# Fitting a helical minibinder to phospholipase A2 inhibitor NAI

A tryptophan sits at one edge of this binding site, offering a broad aromatic ring for a helix to lean against. It belongs to our target, phospholipase A2 inhibitor NAI from the snake Notechis ater. The binder is a 66-residue protein with three helices.

Target sequence: LECEICIGLGLECNTWTKTCDANQDTCVTFQTEVIRAPVSLSLISKSCGTSDTCHLNYVETSPHNELTVKTKRTCCTGEECKTLPPPVLGHKVNPPNGLQCPGCLGLSSKECTEHLVSCRGSENQCLSIIGKEFGLFFRALSYKGCATESLCTLFEKRFWNVLEDVEVDFKCTPALPKSSQ

Starting binder: LKKKLVFLLRFLFFFHNPDIAKKAIQAVFGEEEDDDDQSEESKNRKKLLKEVIKVGKILYKFIFFQ

Every structure and binding effect here is a computed best guess, not a measurement. Each trial makes substitutions in the template, the best binder so far.

## Trial 1

Relative to the starting template, Glu41Asp + Glu51Gln + Val55Ile + Ile58Val is predicted to leave the association about the same. Binder Asp41 keeps the salt bridge to target Lys18, and Gln51 only grazes the surface. Binder Ile55 and Val58 cover the same hydrophobic patch as before, around target Ile7, Leu9, Leu41 and Leu43. The template stays.

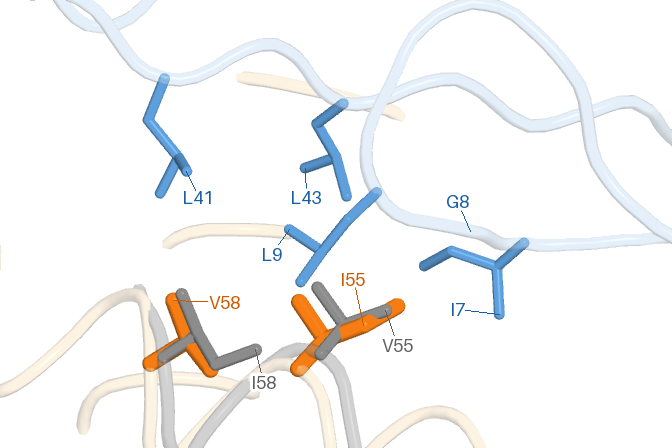
Val55Ile + Ile58Val beside target Ile7, Leu9, Leu41 and Leu43, with old side chains gray, new ones orange and target residues blue. In every panel, a dashed line is a polar contact in that particular model; some don't hold up in repeat predictions, and the text doesn't count them.

## Trial 2

With Ile53Lys + Val55Ile + Ile58Val, predicted binding improves. Binder positions 55 and 58 again keep their partners, while position 53 makes no lasting contact before or after. Lysine may suit an exposed spot better than isoleucine, but the contacts do not explain the gain. This becomes the template.

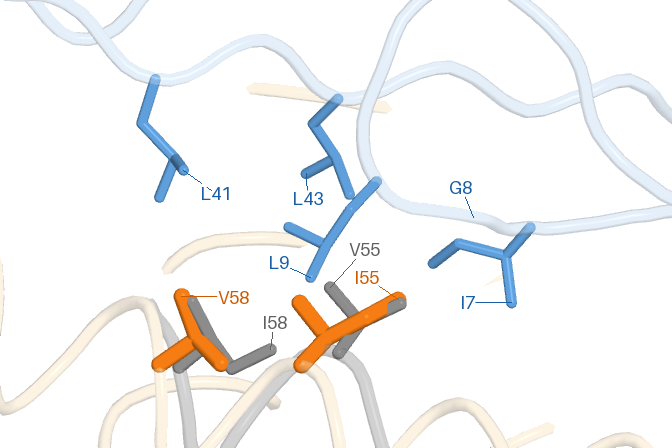
Val55Ile + Ile58Val with target Ile7, Gly8, Leu9, Leu41 and Leu43.

## Trial 3

Modelled binding, given Lys3His + Lys23Trp + Ile25Trp, drops. Binder Trp23 removes a positive charge near target Lys18 and reaches target Ile5, while Trp25 adds target Leu163. However, binder Val6 and Phe29 lose target Phe137, so the bulky rings may unsettle the fit nearby. The template stays.

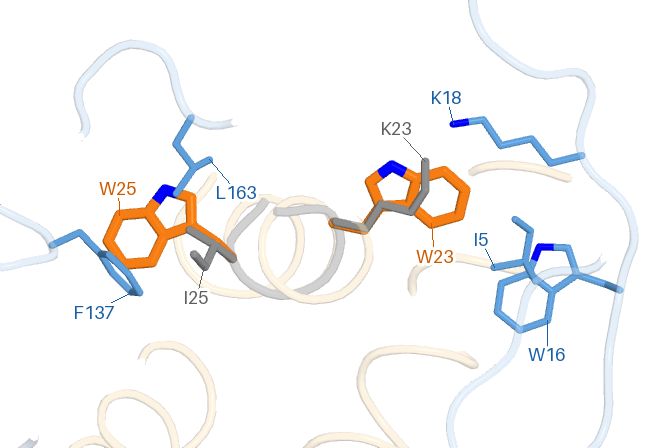
Lys23Trp + Ile25Trp near target Ile5, Lys18, Phe137 and Leu163.

## Trial 4

The Leu9Gln + Ile20Lys + Lys22Phe + Glu51Met variant is expected to be far less able to bind. Binder Lys20 gives up a hydrophobic contact with target Ile7, and Phe22 cannot supply lysine's hydrogen bond to the backbone of target Val162. Binder Gln9 gains a bond to the backbone of target Phe137, and Met51 meets target Ile7, apparently without making up the loss. None is kept.

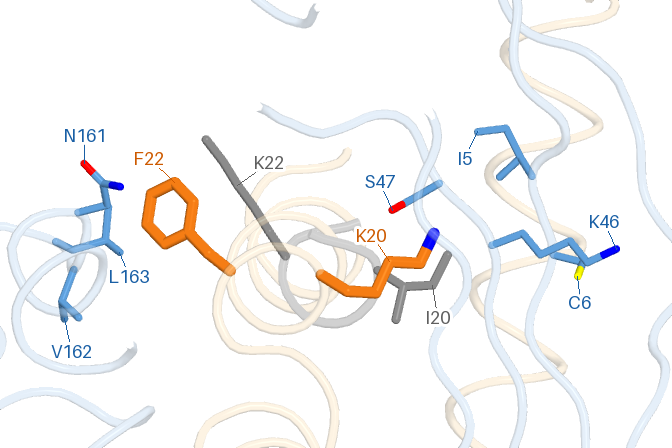
Ile20Lys + Lys22Phe near target Ile5, Ser47, Asn161 and Val162.

## Trial 5

Relative to the template, Val6Ile + Ile20Val + Ile63Val weakens the predicted association. Binder Val20 still reaches target Ile7, but Ile6 only brushes target Phe137, and the shorter Val63 loses target Val34 and Leu67. Looser packing is a plausible cause, though no substitution is isolated. The template stands.

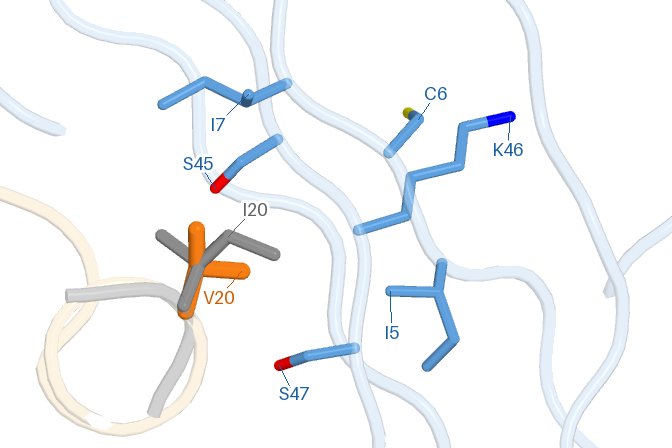
Ile20Val beside target Ile7, Ser45 and Ser47.

## Trial 6

With Val6Ile + Leu8Phe + Glu41Asp + Ile63Val, computed binding improves slightly. Binder Phe8 reaches target Ile7 and Leu43, where leucine had no stable contact, and Asp41 restores the salt bridge to target Lys18. These gains may outweigh the lighter touch of binder Val63. All four enter the template.

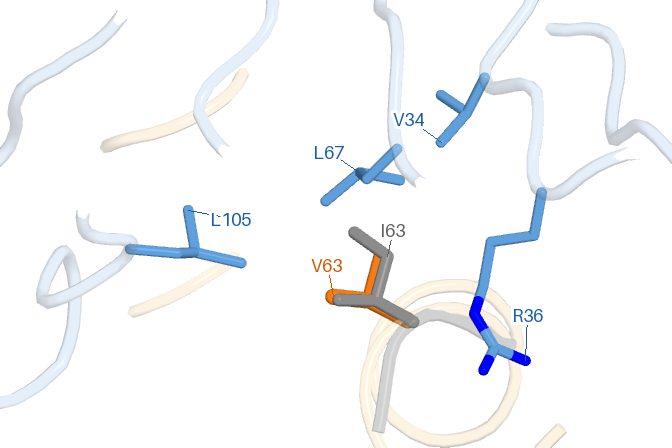
Ile63Val among target Val34, Arg36, Leu67 and Leu105.

## Trial 7

Predicted binding, given Ile20Val + Phe65His + Gln66Asn, stays level. Binder position 20 trades target Ser47 for Ile7, while position 65 remains unengaged. Binder Asn66 forms a hydrogen bond with target Arg36, with no evident net benefit. The template is unchanged.

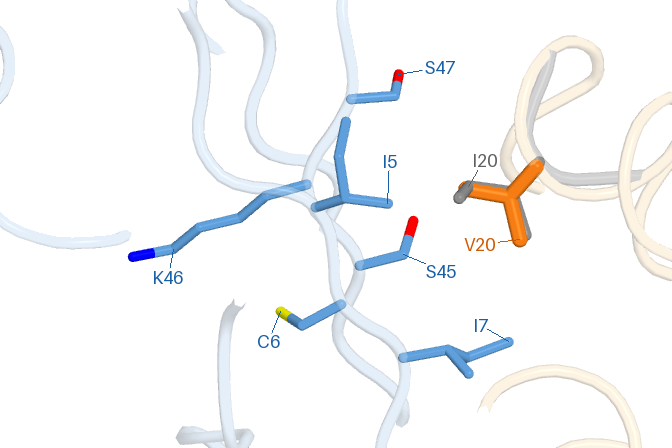
Ile20Val near target Ile5, Ile7 and Ser47.

## Trial 8

The Ile20Val + Lys46Arg + Phe65His variant is expected to bind about as well as the template. Binder Val20 makes the same trade, Arg46 finds no partner, and this time His65 bonds to target Arg36. Such bonds at a chain end may add little because water competes for them. Nothing carries forward.

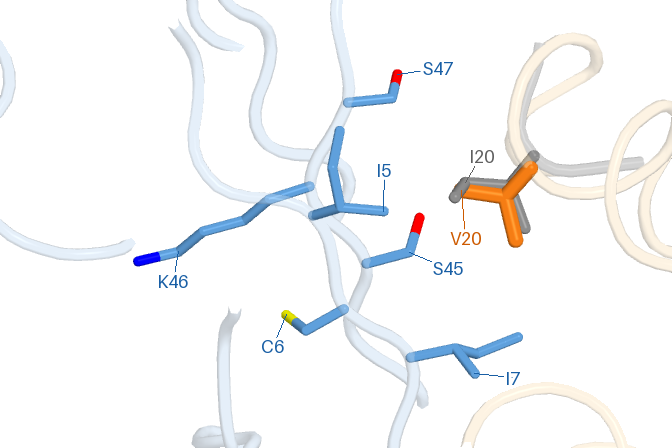
Ile20Val with target Ile7, Ser45, Lys46 and Ser47.

## Trial 9

Relative to the template, Gly30Glu + Glu51Gln + Gln66Asn slightly strengthens the modelled association. Binder Asn66 rests more fully against target Arg36, while Gln51 skims target Ile7 and Gly8. Binder Glu30 has no lasting target contact but may steady its helix, since glycine favors helices poorly. The credit cannot be divided, and all three join the template.

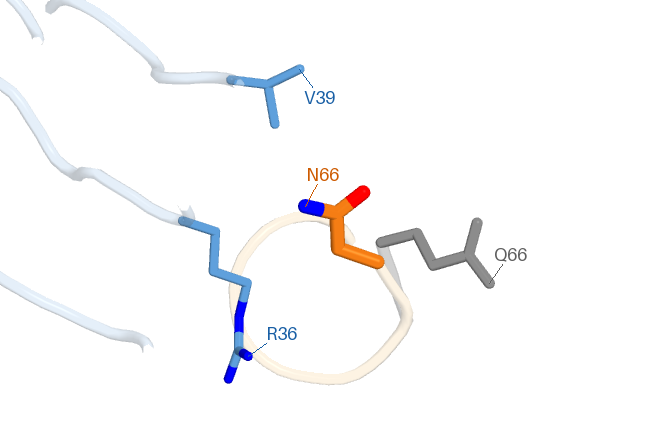
Gln66Asn beside target Arg36 and Val39.

## Trial 10

With Arg10Phe + Gln51Glu + Ile55Val + Asn66Gln, predicted binding holds steady. Binder Arg10 donates hydrogen bonds to the target backbone at Leu107, Phe137 and Arg139. Phenylalanine forfeits them but settles among target Ile129, Phe138, Leu141 and Tyr143, so aromatic packing may compensate. The other substitutions restore starting residues. The template stays.

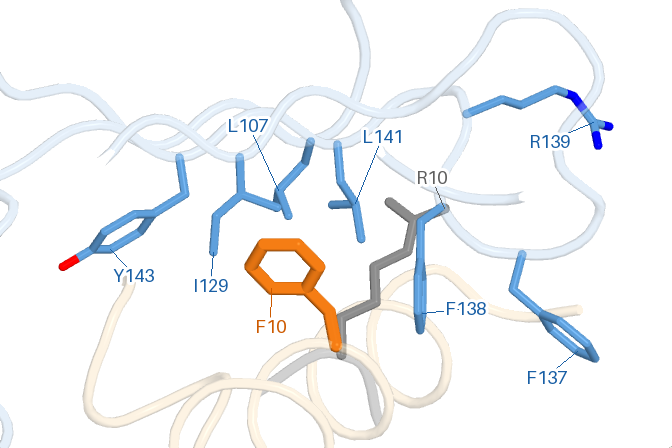
Arg10Phe among target Leu107, Ile129, Phe138, Leu141 and Tyr143.

## Trial 11

Computed binding, given Phe15Ile + His16Ile + Phe62Leu, drops sharply. Binder Ile15 loses the ring's contacts with target Thr61, Leu107, Tyr143 and Leu151. Binder Ile16 cannot hydrogen-bond to target Thr32 and Ser45 as histidine does, while Leu62 retains most of its partners. The whole binder shifts, perhaps because its first helix no longer fits the site. None is kept.

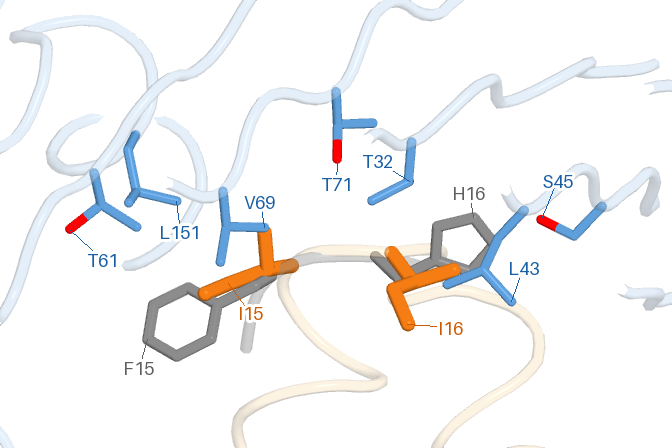
Phe15Ile + His16Ile near target Thr32, Ser45, Thr61 and Leu151.

## Trial 12

The Lys4Glu + Phe13Gln + His16Gly + Asp19Glu variant is predicted to be about as able to bind. Binder Gln13 exchanges hydrophobic contacts for a hydrogen bond to the backbone of target Trp160. Binder Glu19 keeps the bond to target Gln24, and Glu4 stays clear. Glycine surrenders the bonds of binder His16, suggesting that their loss alone does not explain trial 11. The template stands.

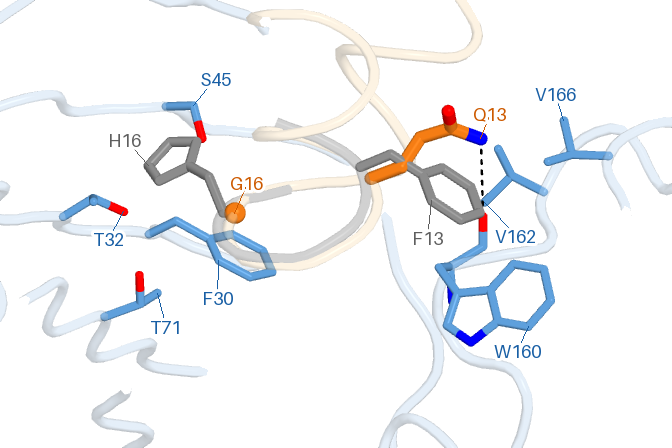
Phe13Gln + His16Gly near target Phe30, Thr32, Ser45 and Trp160.

## Trial 13

Relative to the template, Phe13Gln + His16Gly + Ser42Ala hardly alters the predicted association. Binder Gln13 again bonds to target Trp160, Gly16 makes only glancing contact, and position 42 stays off the interface. The new bond might offset the missing histidine, but neither substitution is tested alone. The template remains.

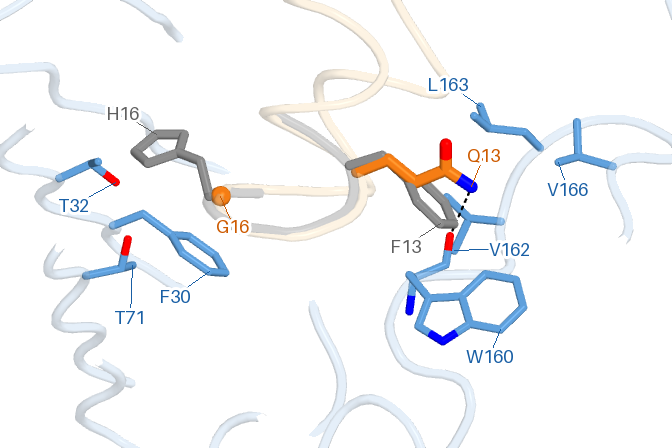
Phe13Gln + His16Gly with target Phe30, Thr32, Trp160 and Leu163.

## Trial 14

With Lys22Tyr + Lys23Gln + Ile55Val, modelled binding weakens slightly. Binder Tyr22 and Gln23 only brush target Val162 and Lys18, where the lysines lay closely. The smaller binder Val55 loses target Ile7 and Leu43. Since trial 10 tolerates that valine, several small losses may be adding up. The template stays.

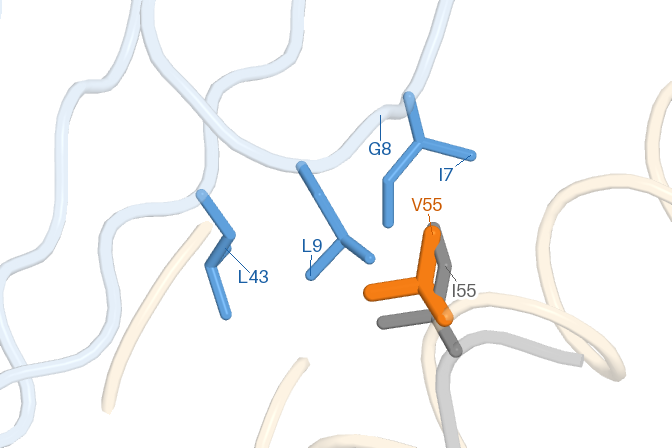
Ile55Val beside target Ile7, Gly8, Leu9 and Leu43.

## Trial 15

Predicted binding, given Arg10Ile + Ile20Val + Leu48Ala, falls steeply. Binder Ile10 loses arginine's hydrogen bonds without reaching target Ile129 and Tyr143 as phenylalanine does. Binder positions 8, 20 and 48 all let go of target Ile7, and the binder moves. Weakening both regions at once is a likely cause. The variant is set aside.

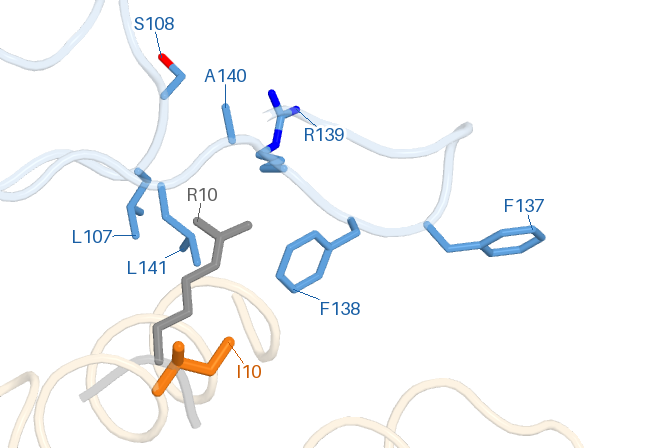
Arg10Ile among target Leu107, Phe137, Phe138, Arg139 and Leu141.

## What the target wants

The best design is the template from trial 9, predicted to bind far better than the start. It combines the substitutions of trials 2, 6 and 9.

Final binder: LKKKLIFFLRFLFFFHNPDIAKKAIQAVFEEEEDDDDQSEDSKNRKKLLKQVKKIGKVLYKFVFFN

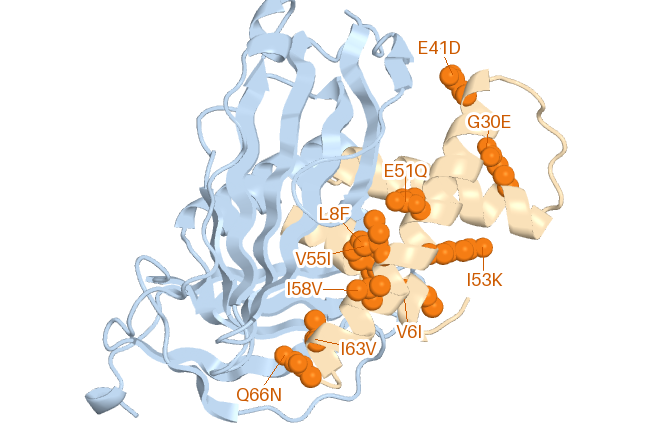
The final complex, with the target pale blue, the binder pale orange and side chains that differ from the start as orange spheres.

The predictions favor an aromatic first helix. Binder Phe8 covers target Ile7 and Leu43, Phe14 meets target Phe155 and Phe159, and Phe15 lies against target Tyr143 and Leu151. Binder position 10 seems to need reach, either arginine bonding to the target's loops or phenylalanine filling the space beside them. Positions 13 and 16 are more forgiving, accepting glutamine and glycine as a pair.

On the other helices, the favored design uses hydrophobic side chains at binder positions 20, 48 and 55 to surround target Ile7, and at 58 and 62 to cover target Leu41. At the edges, binder Asp41 pairs with target Lys18, and binder Asn44 and Leu48 lean on target Trp16.

The predictions disfavor the combinations that put isoleucine at binder position 10 or at 15 and 16, lysine at 20, aromatic rings at 22, 23 or 25, or alanine at 48. Each was tried alongside other substitutions, so these are cautions about sets of changes, with the blame for any single residue still uncertain.